# A nanobody against a bacterial SDR oxidoreductase

The target is a bacterial NAD(P)-dependent oxidoreductase of the short-chain dehydrogenase/reductase (SDR) family, and the sequence here may be just one domain of it. The site spans neighbouring strands, flanking helices and an acidic loop.

Target sequence: MRFEGKLALVTGGRSGIGKAVADRLRDEGARVFTAQRGDDLDHESISADLADPDAPAQVVSRVIEAGGRLDVLVNNAGVCGRPASRR

Starting nanobody, 116 residues: QVQLVESGGGLVRTGGSLRLSCAASGSVLSKNIVKWYRQAPGLQREWIATITRRGKVTYASSVEGRFTGSRENEETVYLYLNNLEPEDTAVYYCEVFVKSDFRTYWGQGTQVTVSS

Predicted starting complex, target first:
């Protein structure tokens, strides 16, 4: 499997595009954690308020504590701490 | 305290089937994703299946099509092992990451032995 033996974190992975990414990584053999405020019934998850600028580092630390590594990070949650891009 | 107990292992001939159980009291299994691993002598522990809280199951390619995971109730999940081969001989474990404890728990394992 393409991601067998890898550990991935997908922010905002309980729904929408993030869920599709998390599901695909899992189906390709990854151990997948998601991080968001809400509960995730389809993935191992960490509750975090990603509007908090310290939350990303805390989530990564918790993933490493729980799973022993982090190989893939998908930052899907475009929440607080960065202004939205203008077009 | 979280305790996971596997059962249902045994000696079976090639082509045979077994049903493994993973049991835990309370809502430990229903509130968390459950994984199955196995470890053959002298090898690293191998992931073989993940059962989501909704009951969707993802399998390692080595067992896909032969093994089926399912949830029975709040306190029990199953792993059905079909078309067993000698290479499936291992100790089988269930594993749960308990979000509220922030800890991974393992059962004691149940031995599966497949004779040729």
């Amino acid at each position: 499997m393409r991601f067998e033996g890898k550990l991935a974190l997908v922010t905002g992975g309980r729904s929408g595009i993030g869920k599709a990414v998390a599901d695909r990584l899992r189906d390709e053999g990854a151990r997948v954690f998601t991080a968001q405020r809400g509960d995730d019934l389809d993935h191992e998850s960490i509750s975090a308020d990603l509007a908090d600028p310290d939350a990303p580092a805390q989530v990564v630390s918790r993933v490493i504590e729980a799973g022993g590594r982090l190989d893939v990070l998908v930052n899907n949650a475009g929440v607080c701490g960065r202004p939205a891009s203008r077009r | 305290q979280v305790q996971l107990v596997e059962s249902g292992g045994g000696l079976v001939r090639t082509g045979g089937s077994l049903r493994l159980s993973c049991a835990a009291s309370g809502s430990v299994l229903s509130k968390n994703i459950v994984k199955w691993y196995r470890q053959a002598p002298g090898l690293q522990r191998e992931w073989i299946a993940t059962i989501t809280r909704r009951g969707k199951v993802t399998y390692a390619s080595s067992v896909e099509g032969r093994f089926t995971g399912s949830r029975e109730n709040e306190e029990t999940v199953y792993l059905y092992l079909n078309n067993l081969e000698p290479e499936d001989t291992a100790v089988y474990y269930c594993e749960v990451f308990v979000k509220s404890d922030f800890r991974t728990y393992w059962g004691q394992g149940t031995q599966v032995t497949v004779s040729s």

Numbering runs sequentially along each chain, with no antibody scheme. Every structure and outcome here comes from computational prediction, with no assay behind it. Each step makes one or more swaps in the parent, the best design up to that point, and is compared with it.

Initially, the binder's CDR1 faces the target's R31, H43 and E44. CDR2 reaches the target's loop around D39 and D42, along with helix residues R26 and D27. CDR3 lies over the target's F33 and the helix carrying R62, E65 and A66.

## The helix edge and the acidic loop

With T104N, the parent is predicted to remain the better binder. The binder's T104, in CDR3, only grazes the target's R31 and A66, and the asparagine variant cannot be placed with confidence. Such slight contact does little to explain the loss.

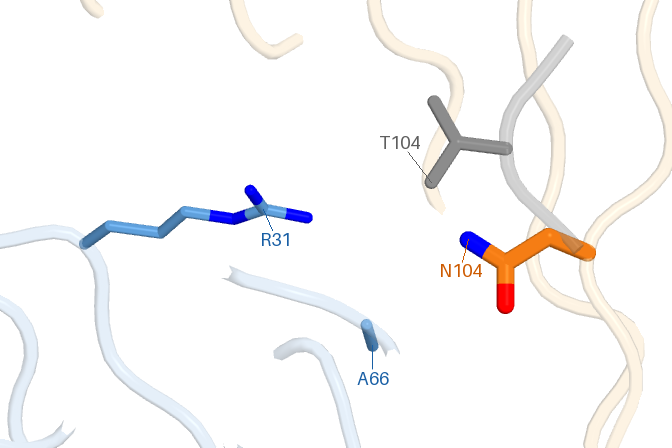
T104N near the target's R31 and A66, with the old side chain gray, the new one orange and target residues blue, as in all close-ups. Each close-up shows one of several predicted models, with close polar atoms joined by dashes; the text follows the consensus of the predictions, so the two can differ.

Against the parent, T52I loses heavily on predicted affinity. In CDR2, T52 rests against the target's D42; with isoleucine there is no reliable pose. Replacing a hydroxyl with more hydrocarbon may be a poor fit beside a carboxylate.

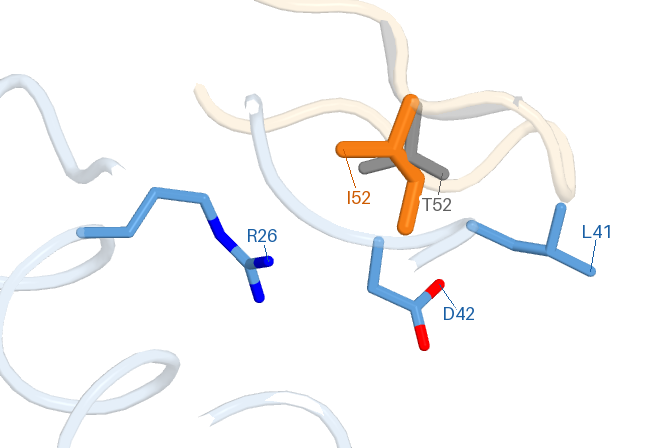
T52I laid onto the parent's pose, with the target's R26, L41 and D42.

## The strand surface

With F97K, the modelled interaction suffers. The binder's F97, in CDR3, lies against the target's F33 and A66, while the lysine variant has no dependable placement. A flexible, charged chain is probably a poor substitute for a ring on this nonpolar patch.

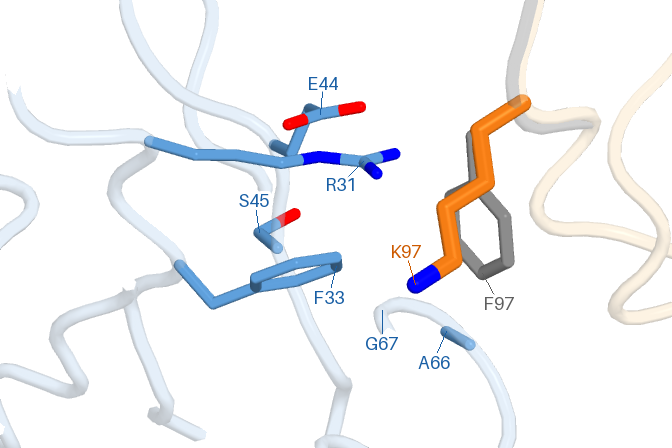
F97K laid onto the parent's pose, with the target's R31, F33, E44, S45, A66 and G67.

For F97L, the computed verdict is a large impairment. Again the model cannot settle on a complex once the ring against the target's F33 and A66 is gone. Leucine is hydrophobic too, so the patch seems to need the size or flat face of an aromatic residue.

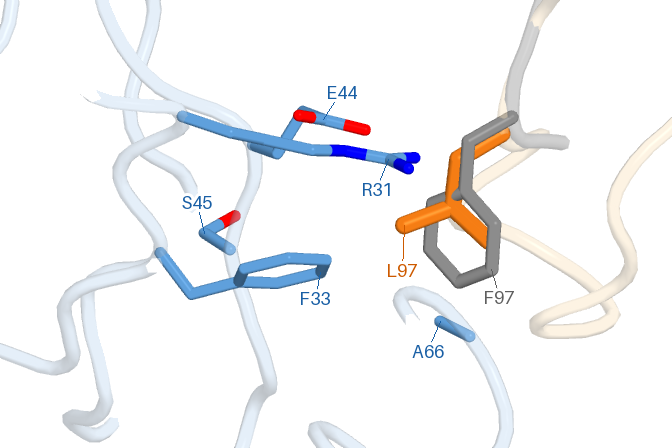
F97L with the target's R31, F33, E44, S45 and A66.

K35F enhances predicted binding. The CDR1 lysine forms a salt bridge with the target's E44 but also sits near the like-charged R31. Phenylalanine packs against both, which suggests that a neutral ring suits this mixed pair better than a charge does.

Elsewhere, the binder's E95 is no longer close to the like-charged E44, and its F102 gains the target's A66. In CDR2, T52 leaves the target's D42 and R53 loses a backbone hydrogen bond to L41. The parent now carries F35.

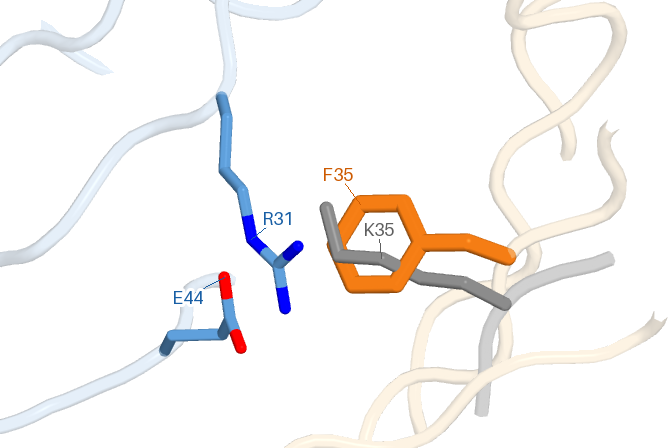
K35F with the target's R31 and E44.

With F97W, the parent is predicted to be outperformed by a wide margin. Tryptophan keeps the contacts with the target's F33 and A66 and extends along the strand to E44, S45 and I46. The broader ring probably covers this surface more fully, outweighing the contacts that the binder's F102 gives up with E65 and A66. W97 is carried forward.

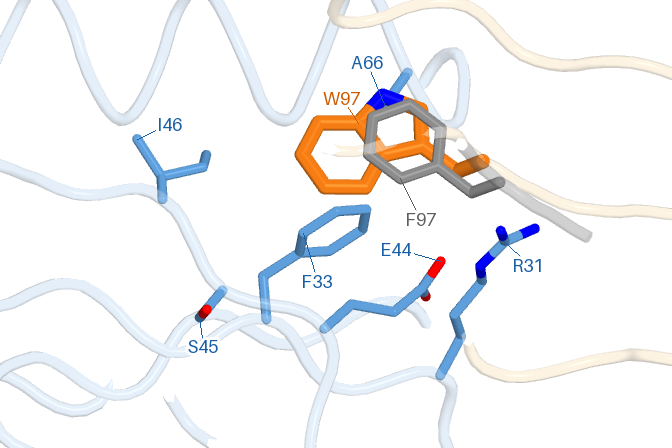
F97W with the target's R31, F33, E44, S45, I46 and A66.

## The flanks of the strands

Against the parent, I33V/T104N wins on predicted affinity. In CDR1, the shorter valine keeps the target's E44 and lets go of H43. At 104, threonine by now hydrogen-bonds to the backbone of the target's A66; asparagine keeps that bond and also packs against the residue. The binder's W97 draws back from E44, S45 and I46.

Neither swap can take the credit alone. T104N by itself lost in the starting design, so its effect may depend on its surroundings, or valine may be compensating. Both swaps join the parent.

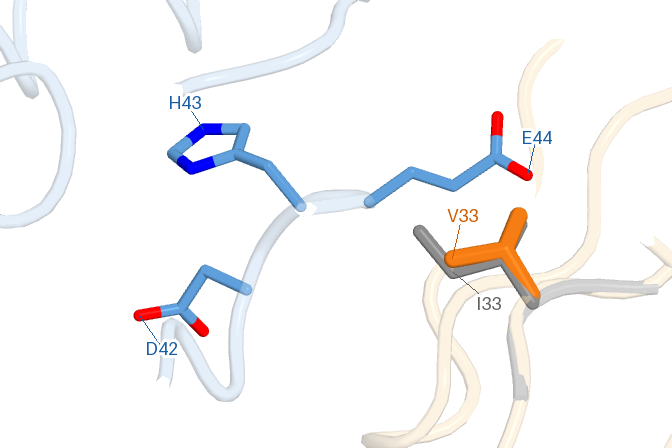
The I33V swap with the target's D42, H43 and E44.

With K56H, the modelled interaction suffers badly. K56, in CDR2, packs against the target's R26 despite their like charges and forms a salt bridge with D27. The histidine variant yields no trustworthy pose. Shorter and mostly uncharged, histidine presumably cannot replace that bridge.

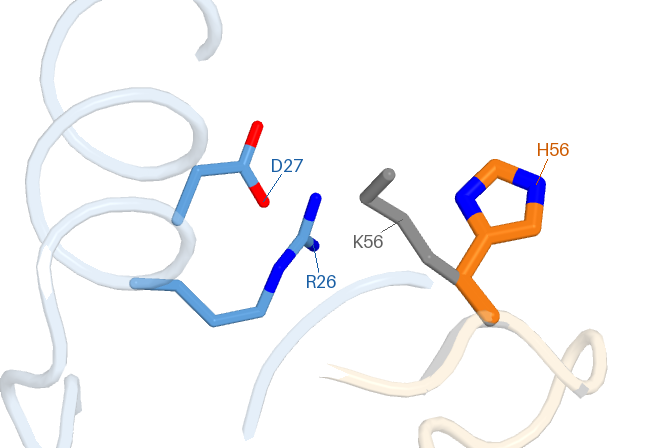
K56H laid onto the parent's pose, with the target's R26 and D27.

For F102L/N104D, the predicted verdict is a severe impairment. In CDR3, F102 lies against the target's R62, which leucine hardly reaches. Aspartate at 104 only brushes the target's A66, having no amide to donate a hydrogen bond to the backbone. The binder's V33 picks up H43, but its framework Y37 loses a hydrogen bond to the target's R31. Either swap, or both, could be responsible.

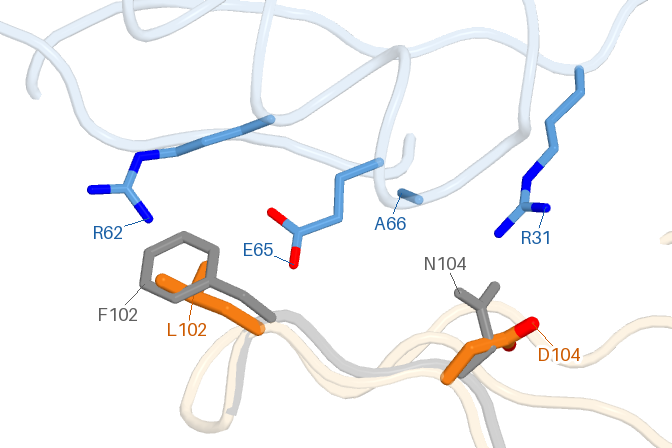
F102L/N104D with the target's R31, R62, E65 and A66.

V33T/T52S sharply diminishes predicted binding. In the parent, V33 touches the target's E44, and T52 now sits against R26. The variant has no convincing pose. Each swap gives up a methyl group and may weaken close packing, but their effects cannot be separated.

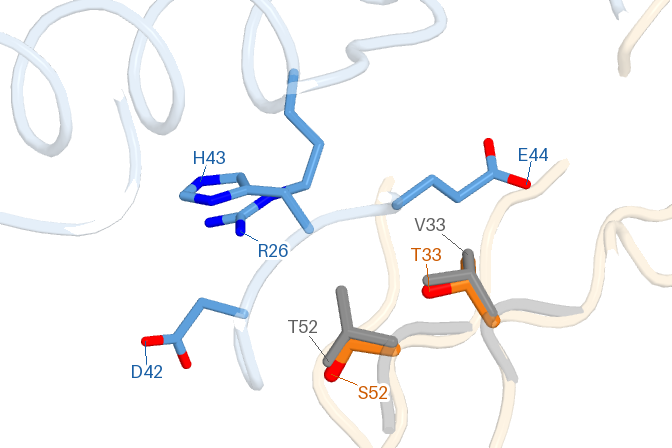
V33T/T52S laid onto the parent's pose, with the target's R26, D42, H43 and E44.

With F35K/W97F, which restores two starting residues, the parent is expected to stay far ahead. Lysine regains its salt bridge with the target's E44, along with the unfavourable approach to R31. Phenylalanine at 97 still touches the target's F33 and A66.

The binder loses hydrogen bonds from Y37 to R31 and from K99 to S45, and N104 no longer packs on A66. New contacts with the target's H43, D27 and I46 evidently do not compensate. The result agrees with the separate gains from F35 and W97.

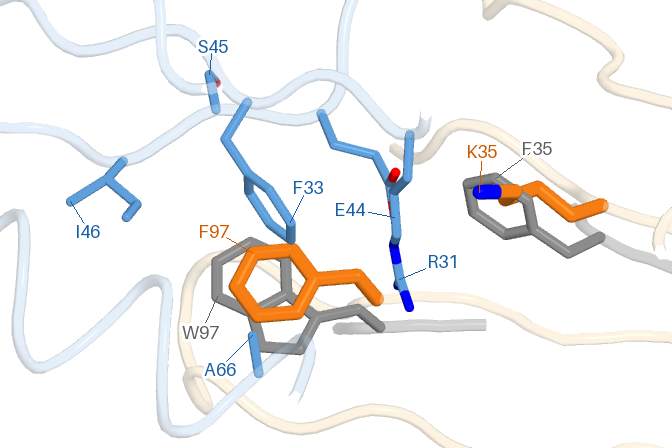
F35K/W97F with the target's R31, F33, E44, S45, I46 and A66.

## CDR2 and the adjoining CDR1

Against the parent, Y59F roughly ties on predicted affinity. This CDR2 position barely reaches the target's M1 and E4 with either ring, so the hydroxyl seems to contribute little. The parent keeps its tyrosine.

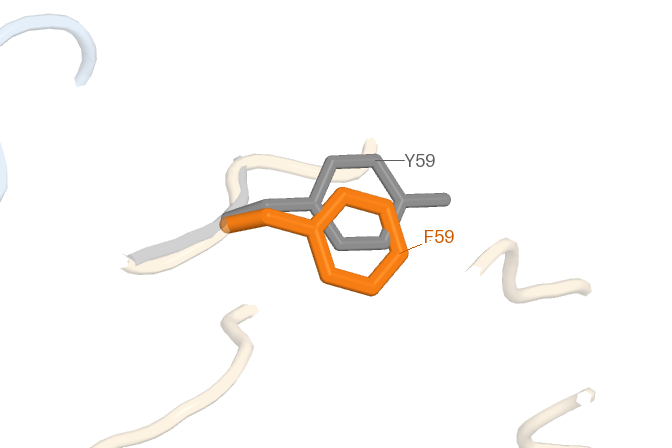
Y59F, with no target residue close enough to draw.

With R53W, the computed interaction suffers greatly. The binder's R53 forms a salt bridge with the target's D39 and lies along L41; the tryptophan variant cannot be positioned reliably. A bulky neutral ring offers no charge to this acidic loop, which is a likely reason.

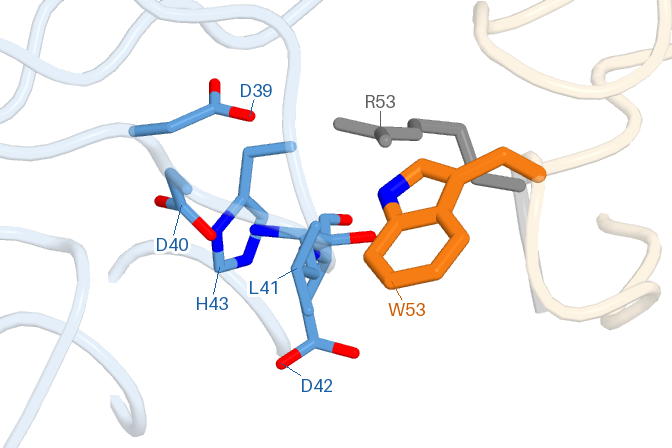
R53W laid onto the parent's pose, with the target's D39, D40, L41, D42 and H43.

For F35E, the modelled verdict is a large impairment. The ring's packing on the target's R31 and E44 is lost, and glutamate sits near the like-charged E44, finding a salt bridge with R26 instead. The neighbours shift too: the binder's Y37 loses R31, W47 moves from E4 to R26, and T52 from R26 to D42. Both charges tried at 35 trail phenylalanine, plausibly because each meets a like charge on the target.

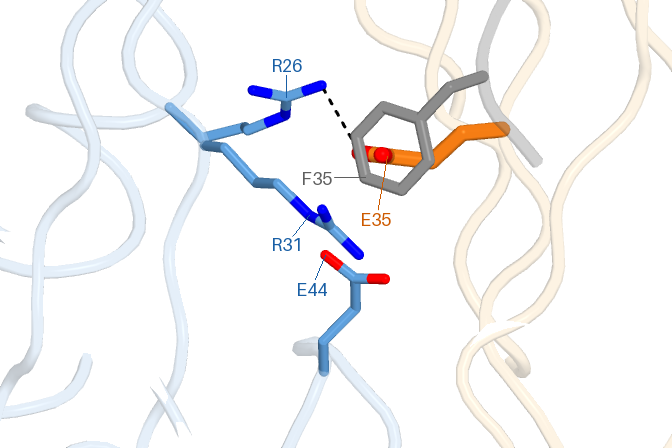
F35E with the target's R26, R31 and E44.

Y59L leaves predicted binding about the same. Tyrosine skims the target's M1 and E4, leucine skims only M1, and the binder's T58 gains contact with M1. Even the ring appears dispensable at this peripheral position, and the parent is unchanged.

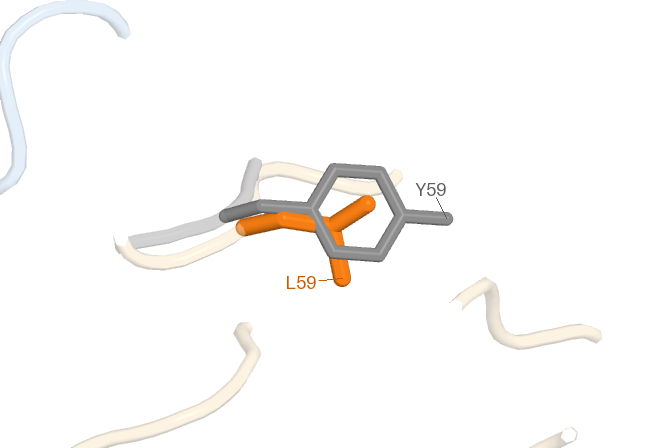
Y59L, with no target residue near enough to be shown.

With R54K/Y59H, the parent is predicted to remain much the better binder. R54 packs against the target's D42 and forms a salt bridge with it, while Y59 is marginal to M1 and E4. The variant gives no secure pose. The tolerance at 59 points toward R54K, since lysine keeps the charge but lacks arginine's reach and forked head. Histidine is not tested alone, however, so this remains a suspicion.

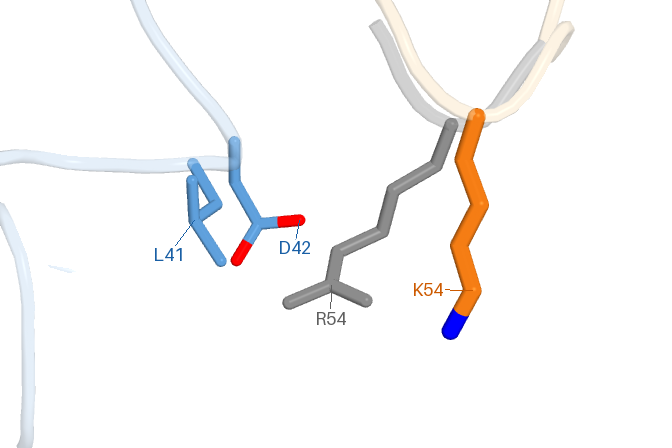
The R54K swap laid onto the parent's pose, with the target's L41 and D42.

## CDR3 over the strands

Against the parent, W97S loses heavily on predicted affinity. Serine hydrogen-bonds to the target's R31 but gives up the packing on F33 and A66. The binder's Y37 and E95 both lose their bonds to R31, and S61 loses a hydrogen bond to E4, although CDR2 regains contacts with L41 and D42. A small polar group apparently cannot stand in for a large ring here.

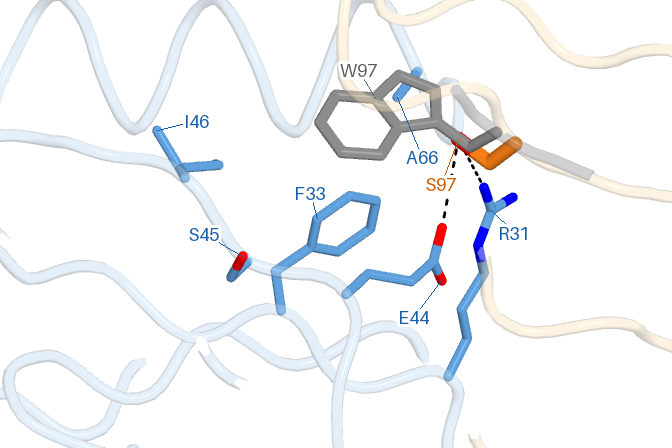
W97S with the target's R31, F33, E44, S45, I46 and A66.

## The whole interface

The best design carries I33V/K35F/F97W/T104N. It is predicted to bind far better than the starting nanobody, and its interface is modelled with confidence.

Final sequence: QVQLVESGGGLVRTGGSLRLSCAASGSVLSKNVVFWYRQAPGLQREWIATITRRGKVTYASSVEGRFTGSRENEETVYLYLNNLEPEDTAVYYCEVWVKSDFRNYWGQGTQVTVSS

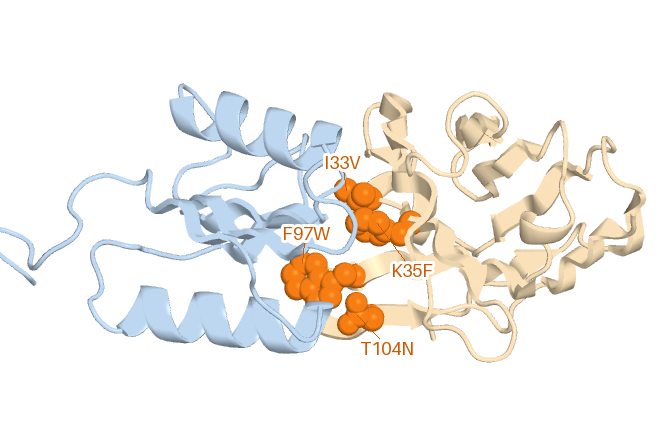
The final complex, with the target pale blue, the binder pale orange and side chains that differ from the start as orange spheres.

Above all, the predictions favor aromatic residues over the strands. Binder position 97 needs a large ring on the target's F33 and A66: tryptophan leads phenylalanine, while leucine, lysine and serine fare poorly. Position 35 prefers neutral phenylalanine against the target's R31 and E44 to either charge tried. The binder's Y37 and E95 also bond to R31, though neither is varied.

Around that centre, the predictions favor long, positive side chains facing the target's acids: R53 to D39, K56 to D27 and, less certainly, R54 to D42. The binder's K99, also untested, bridges to D39 and hydrogen-bonds to the target's S45 and S47. Threonine is the safest choice at 52. V33, F102 and N104 suit the flanks, with support mainly from paired swaps, and position 59 accepts phenylalanine or leucine. The changes to avoid are shrinking the ring at 97, putting a charge at 35, and removing the positive charges that CDR2 presents to the target.